# Designing a nanobody against the Fe-S cluster assembly protein HesB

The target is HesB from a Streptosporangiales bacterium: MLALTDNAVSVIRQLASTTETPETTGVRIATSDEETLSLALAPEATDGDQVVENQGARVYLAGDAATLLNDRTLDAAVEEDGSVQFFVAPDAPETPQEG

The starting nanobody, numbered sequentially along its chain: QVQLQESGGGLVQAGGSLRLSCAASGSISSIDAMGWYRQAPGKEREFVATILPSGNIYYADSVKGRFTISRDNAKNTVYLQMNSLKPEDTAVYYCAVRKGVIYPGGAGYKYWGQGTQVTVSS

Folding the sequences together gives this model.
């Protein structure tokens, strides 16, 4: 099961509460074409999602994402300009790039 | 674009120590994560250590207590202090920069260095 850090909980709760959204609103994590993770707000779980809930923060994991993120931890960081990044620890199945 | 330059690899006897460094340049930010991976011949690349922007640090079980990751944000440099080295630590060590998944809409990415060889003789 995916764990959430206190940073991730705080950020997810704030994102979910910014508009007139359902009480079940959370962050949904899925994989894209090349096993790259993507996140979006979702008003509720999609059929087959794994649900992770911690202190009012909700995360919905698509089946492929639930497999890849099992026993991992979600962390978050906020830049001074307000942008949010999410990190999976200790490691994530992100698309490799050569710099 | 991110460029990564590892240094500090070499040959060392078992029980010895090495310190790896990796300087990052280009499109890098204080909220990017940095870490180390390694690949021994005939094996898949494996996670070694990471330091997240939050300051949270994670290690592979095989290196806990022997390796220490640290970061100098002013220099965009990550270090790996490797103590009590064993022959099974022999591998090419890769530095990585991880850009997190940006909300909304951005995908996460990893950037890899070219690697530095660490060889631990018995």
């Amino acid at each position: 099961m995916l764990a959430l850090t206190d940073n991730a909980v705080s950020v997810i709760r704030q994102l979910a509460s910014t508009t007139e959204t359902p009480e079940t609103t959370g962050v949904r994590i899925a994989t894209s074409d090349e096993e790259t993770l993507s996140l979006a707000l979702a008003p509720e779980a999609t059929d087959g999602d794994q649900v992770v809930e911690n202190q009012g923060a909700r995360v919905y994991l698509a089946g492929d994402a639930a497999t890849l993120l099992n026993d991992r931890t979600l962390d978050a960081a906020v830049e001074e300009d307000g942008s949010v990044q999410f990190f999976v620890a200790p490691d994530a199945p992100e698309t490799p790039q050569e710099g | 674009q991110v460029q990564l330059q590892e240094s500090g690899g070499g040959l060392v006897q078992a029980g010895g120590s090495l310190r790896l460094s990796c300087a990052a340049s280009g499109s890098i930010s204080s909220i990017d994560a940095m870490g180390w991976y390694r690949q021994a011949p005939g094996k898949e690349r494996e996670f070694v250590a990471t330091i997240l922007p939050s300051g949270n640090i994670y290690y592979a079980d095989s290196v806990k207590g022997r390796f220490t990751i640290s970061r100098d944000n002013a220099k965009n440099t990550v270090y790996l202090q490797m103590n009590s080295l064993k022959p099974e630590d022999t591998a090419v060590y890769y530095c990585a920069v991880r850009k997190g998944v940006i909300y909304p809409g951005g995908a996460g990415y990893k950037y890899w260095g070219q690697g530095t060889q660490v060889t631990v003789s018995s």

All structures and binding effects here come from computation, and none is an experimental finding.

## CDR3 against the target's strands and tail

What happens when the binder takes the swaps V101Y and Y103F?

The variant comes out far ahead in the prediction and becomes the template, the design that later variants are built on and compared with. Tyr101 keeps valine's contacts with target Leu37, Leu39 and Phe86, reaches Ala92 and Glu94, and hydrogen-bonds to the backbone of Pro93. Phe103 stays against target Leu15, Ala40, Leu41 and Phe86 and adds side-chain contacts with Val27, Leu39 and Val84. A ring without a hydroxyl plausibly suits this nonpolar pocket, though neither swap can take the credit alone.

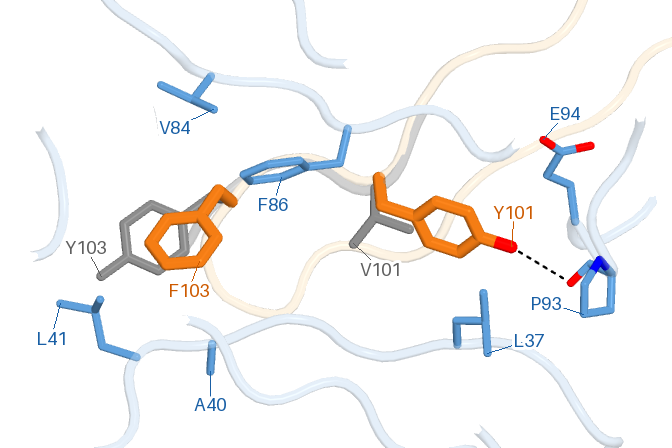
V101Y and Y103F near target Leu37, Leu41, Phe86 and Pro93, with old side chains gray, new ones orange and target residues blue. Only one of the repeated predictions is pictured each time, with dashes for its possible hydrogen bonds; the discussion ignores those that don't recur across predictions.

How does F103Y do alongside Y111L?

It comes out behind the template in the prediction. With the hydroxyl restored, binder residue 103 loses target Val27 and Leu41, while Leu111 gives up tyrosine's contact with target Gln97. The binder's Arg98 also loses its salt bridge to target Glu94. This fits a pocket that prefers phenylalanine, but either swap could be responsible.

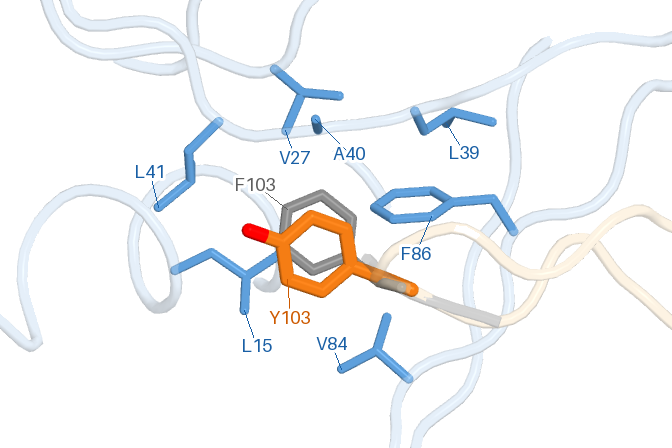
F103Y among target Leu15, Val27, Leu41 and Phe86.

What do Y109V and Y111N do at the end of CDR3?

In the prediction, this pair falls far behind. The binder's Tyr109 rests against target Thr95 and Gln97, and Tyr111 against Gln97, but neither replacement keeps a steady contact. The broad rings probably give the target's C-terminal tail a surface that smaller side chains cannot supply.

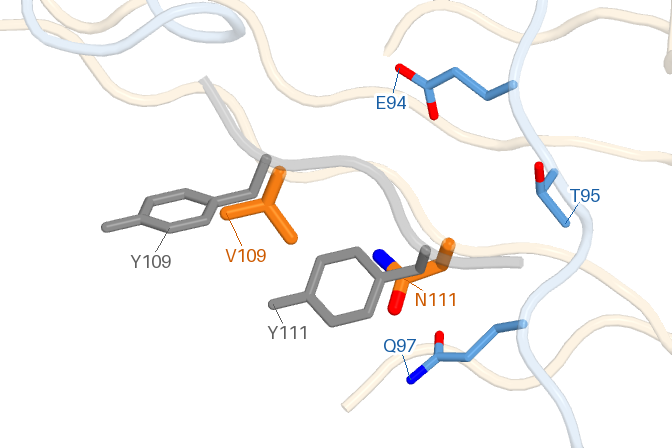
Y109V and Y111N beside target Glu94, Thr95 and Gln97.

And if R98D is combined with Y109Q?

The variant comes out far behind in the prediction, and the binder shifts on the target. Its Arg98 hydrogen-bonds to the backbone of target Val88 and Pro90 and forms a salt bridge with Glu94, whereas Asp98 only grazes Phe87. Gln109 loses hold of the tail. A short, negative side chain seems poorly suited to a site lined with backbone carbonyls and acidic residues.

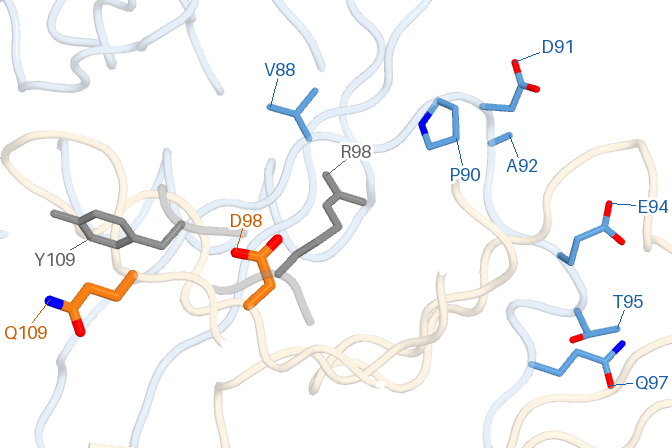
R98D and Y109Q with target Val88, Pro90, Glu94 and Gln97.

## The strand face around target Ala77 and Phe87

What comes of P53L and S54G in CDR2?

The prediction puts this variant far behind, with no reliable placement on the target. In the template, the binder's Pro53 sits against target Ala77 and Phe87, and Ser54 hydrogen-bonds to Asp75. Glycine cannot make that side-chain bond, and replacing a rigid proline while adding a flexible glycine may loosen the loop.

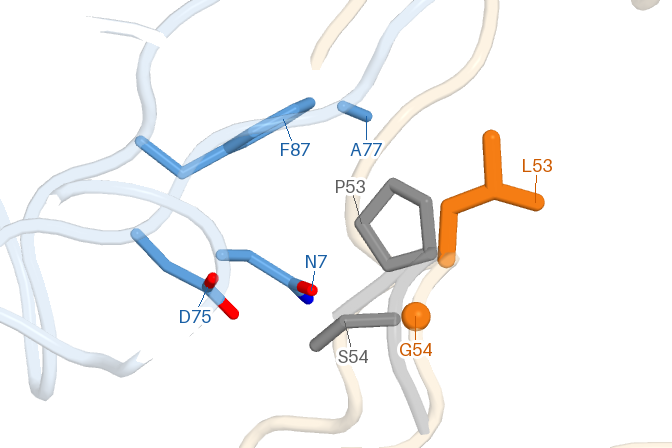
P53L and S54G overlaid on the template's pose, near target Asp75, Ala77 and Phe87.

Where does I31N with R98F leave the design?

It ends up far behind in the prediction. Asn31 in CDR1 touches target Glu79 just as isoleucine does. Phe98 meets target Phe87 but loses arginine's hydrogen bonds and salt bridge, and the binder's Gly108 and Tyr109 let go of target Thr95. The missing arginine is the likelier cause, since a nonpolar ring cannot replace its polar bonds.

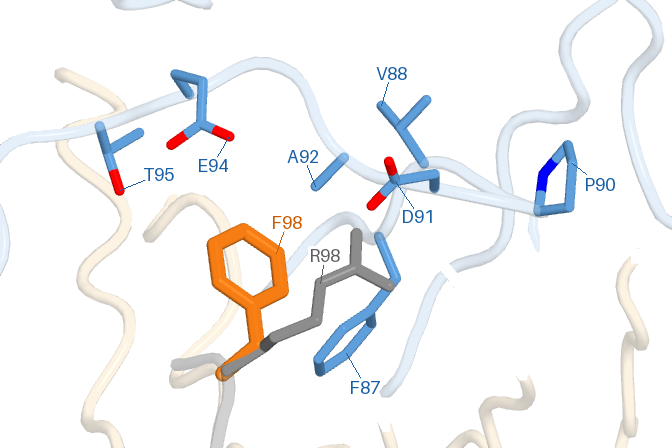
R98F near target Phe87, Val88, Pro90 and Glu94.

## Along the CDR3 loop

How does the loop respond to P104G and G108W?

This variant comes out behind in the prediction. The binder's Pro104 lies against target Ala40, while Gly104 only brushes Leu39. Trp108 reaches target Ala92 but lacks glycine's backbone hydrogen bond with Thr95, and the binder's Arg98 loses target Pro90 and Glu94. The bulky ring may displace the tail.

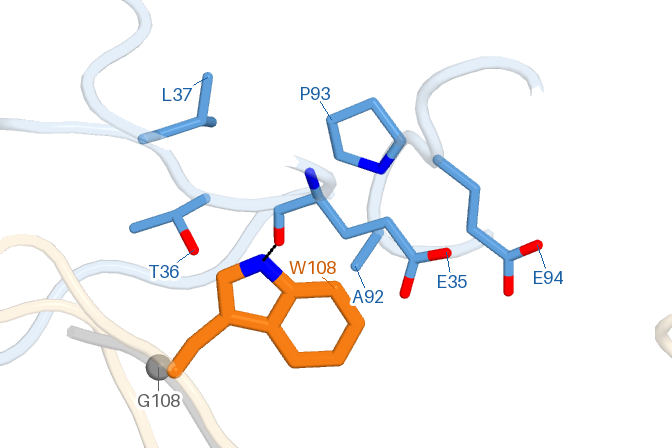
G108W beside target Leu37, Ala92, Pro93 and Glu94.

What is the effect of K99S and I102S?

The two designs come out about level in the prediction, so the template stays. Binder residue 99 has only glancing contact as either lysine or serine, and Ser102 makes less contact with target Gln85 than isoleucine does. The binder's Arg98 loses some contact with target Pro90 and Glu94 but gains a salt bridge to Asp91. Neither replaced side chain appears essential.

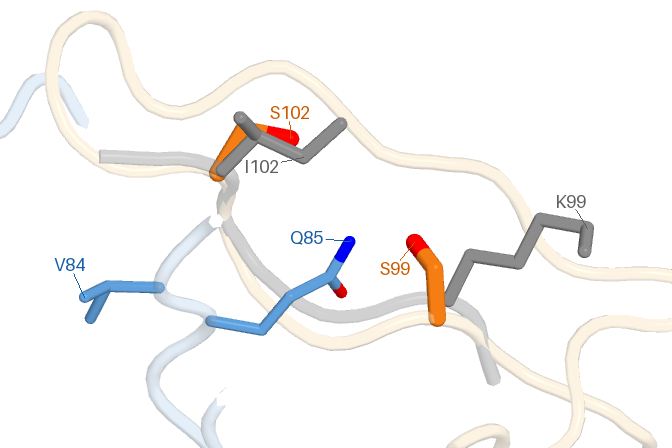
K99S and I102S with target Val84 and Gln85.

## CDR2 and the neighboring loops

What about two alanine swaps, P53A and G108A?

Together they come out far behind in the prediction, and the binder has no dependable position on the target. Ala53 offers less surface than proline for target Ala77 and Phe87, and it constrains the backbone less. Ala108 adds a methyl group where glycine bonds to target Thr95. Either change could disturb a loop's shape.

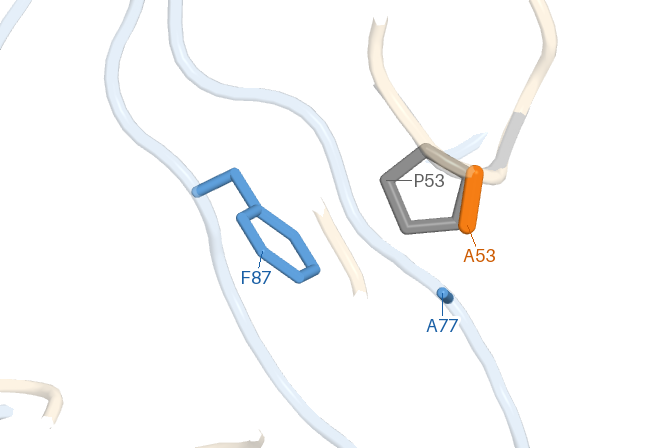
P53A overlaid on the template's pose, beside target Ala77 and Phe87.

How does P53L fare when its partner is Y101F?

Again the prediction leaves the variant far behind, with its placement uncertain. Phe101 keeps the ring but lacks the hydroxyl that presumably bonds to the backbone of target Pro93. Since P53L also appears in an earlier variant with this outcome, the result says little about that hydroxyl's worth.

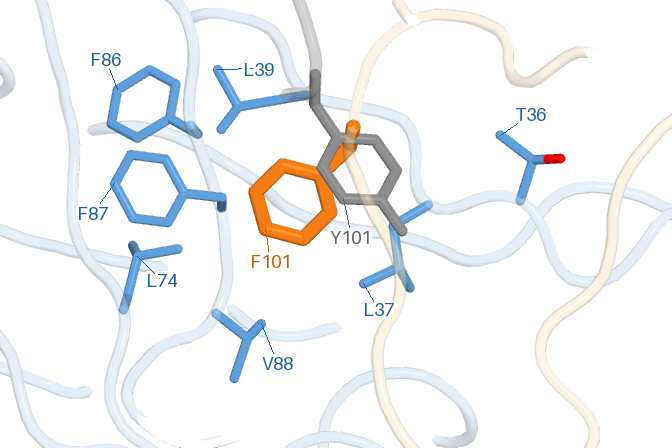
Y101F near target Leu37, Leu39, Phe86 and Val88.

What follows from L52F and N56K?

The pair lands far behind in the prediction, and no trustworthy complex emerges. In the template, the binder's Leu52 fits against target Asp75 and Phe87, and Asn56 hydrogen-bonds to Asp75. Lysine could in principle pair with that aspartate, but both replacements are larger and may crowd a close fit.

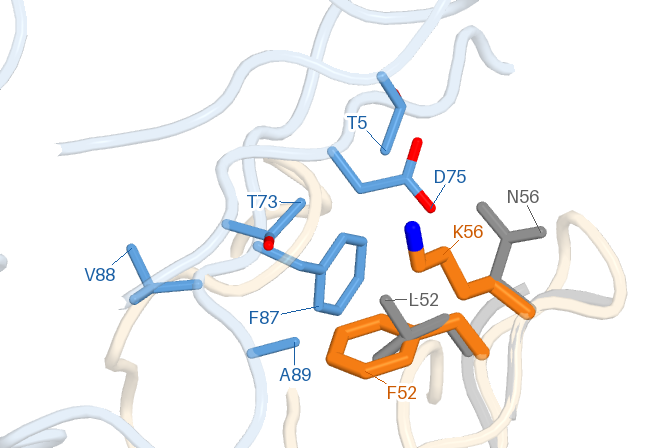
L52F and N56K overlaid on the template's pose, near target Thr73, Asp75 and Phe87.

What do the larger side chains of I31W and T50M bring?

The variant comes out behind in the prediction, although both positions gain contacts. Trp31 keeps target Glu79, adds Ala77 and Val78, and makes a backbone hydrogen bond to Gln85. Met50 reaches target Ala89 and Asp91, where threonine only skims Pro90. However, the binder's Pro53 loses target Ala77, and Arg98 loses contacts with Pro90 and Glu94. The added bulk may come at the expense of more useful interactions.

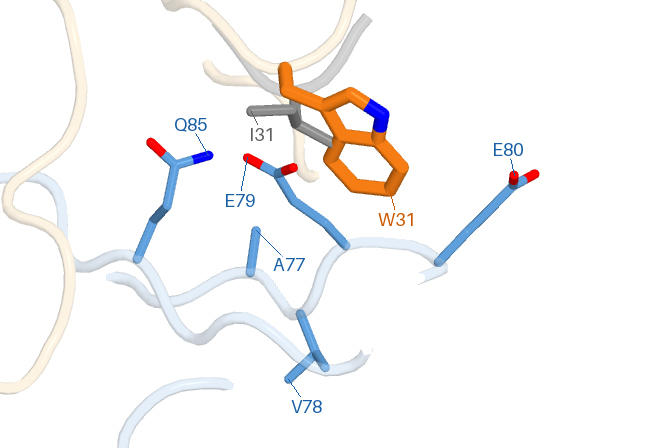
I31W beside target Ala77, Val78, Glu79 and Gln85.

How does P53S combine with P104R?

The predicted result is far behind the template, with no settled binding position. Both swaps put a polar side chain where a binder proline meets nonpolar target surface, Ala77 and Phe87 for Pro53 and Ala40 for Pro104. Leucine, alanine and serine at position 53 all accompany this outcome. That suggests the proline matters, although it is never changed alone.

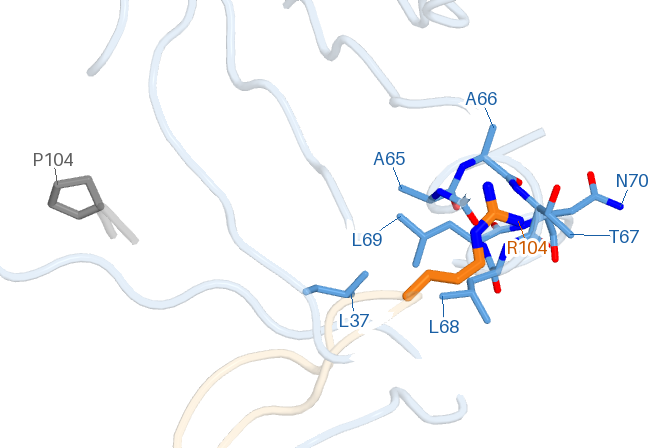
P104R overlaid on the template's pose, with target Leu37 and the stretch from Asp64 to Asn70.

## The nonpolar pocket and the interface rim

What changes with F103L and Y111F?

This variant trails the template in the prediction. Phe111 retains the contact with target Gln97. Leu103 still meets target Leu39, Ala40, Leu41 and Phe86, but it loses Leu15, Val27 and Val84, including the backbone bond to Val84. Leucine is probably too small to fill the pocket as phenylalanine does.

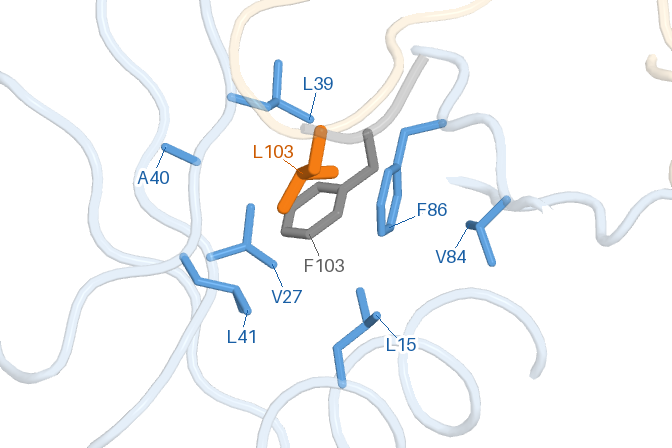
F103L among target Leu15, Val27, Val84 and Phe86.

What happens with Y101N and I102F?

The variant comes out far behind in the prediction and cannot be placed with confidence. Asn101 is polar and much shorter than the tyrosine that spans target Leu37, Leu39, Ala92 and Glu94, so it probably covers that patch poorly. Phe102 also adds bulk where isoleucine meets target Gln85, and the two effects cannot be separated.

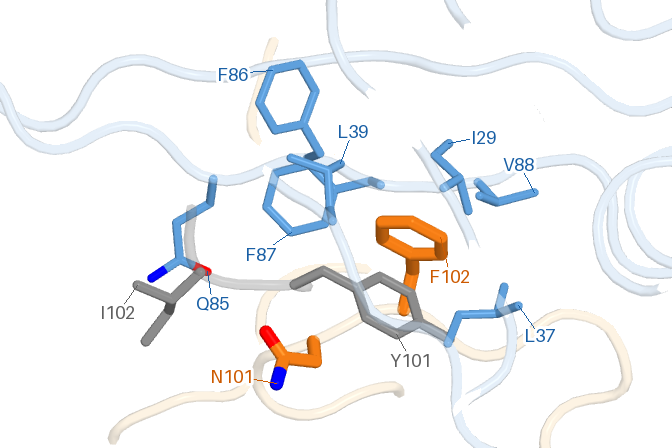
Y101N and I102F near target Leu37, Leu39, Gln85 and Phe86.

How do Y58F and I102K compare with the template?

They come out ahead in the prediction, and both are carried forward. Phe58 in CDR2 keeps target Ala89 and trades Pro90 for Thr73. Lys102 only lightly meets target Ser83, Val84 and Gln85, in place of isoleucine's firmer contact with Gln85. A positive charge may suit this acidic target, but no salt bridge appears at that position, and the contacts do not clearly explain the gain.

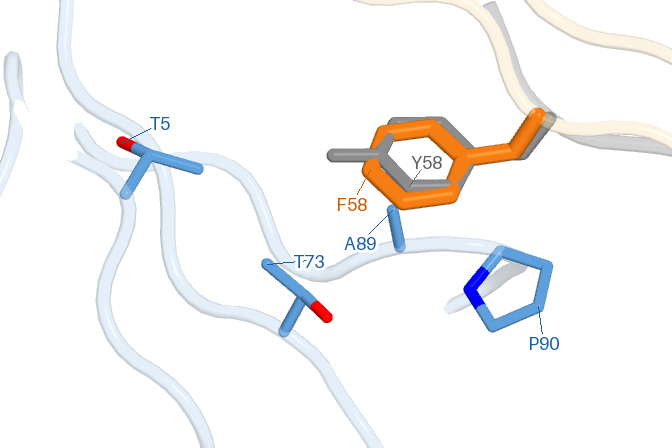
Y58F beside target Thr5, Thr73, Ala89 and Pro90.

## The whole interface

The best design carries Y58F, V101Y, I102K and Y103F. It comes out far ahead of the starting nanobody in the prediction, with a confidently modelled interface.

Its sequence is: QVQLQESGGGLVQAGGSLRLSCAASGSISSIDAMGWYRQAPGKEREFVATILPSGNIFYADSVKGRFTISRDNAKNTVYLQMNSLKPEDTAVYYCAVRKGYKFPGGAGYKYWGQGTQVTVSS

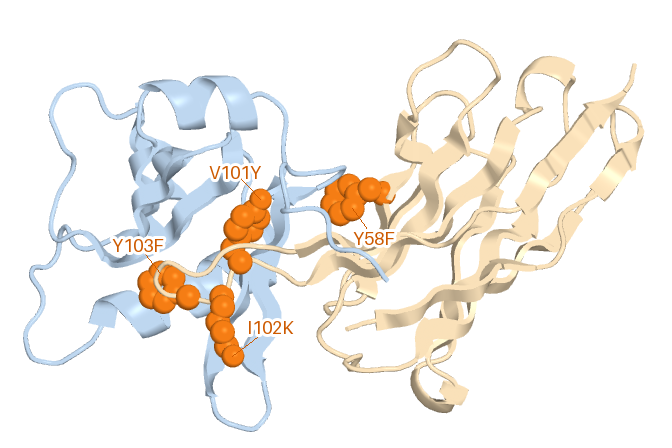
The final complex, with the target pale blue, the binder pale orange and the side chains that differ from the start as orange spheres.

What does this target want from a binder?

Bearing in mind that every swap is tested in a pair, the predictions favor a CDR3 that bonds backbone to backbone with target Leu39, Val84 and Phe86 and presents two aromatic side chains. Binder position 103 does best as phenylalanine, filling the nonpolar pocket around target Leu15, Val27 and Leu41. Position 101 does best as tyrosine, reaching from target Leu37 to Pro93.

For the target's acidic tail, the predictions favor the binder's Arg98, a glycine at 108 and aromatic rings at 109 and 111. Its Lys110, never varied, adds salt bridges to target Asp91 and Glu94. On the strand face, they favor Leu52 and Pro53 against target Phe87, with the small hydrogen-bond donors Ser54 and Asn56 at target Asp75. Binder positions 99 and 102 tolerate polar side chains, and the best design pairs Lys102 with Phe58.

The predictions argue against replacing the binder's Pro53 or Arg98, shrinking its CDR3 aromatics, or adding bulk that wins new contacts while dislodging established ones.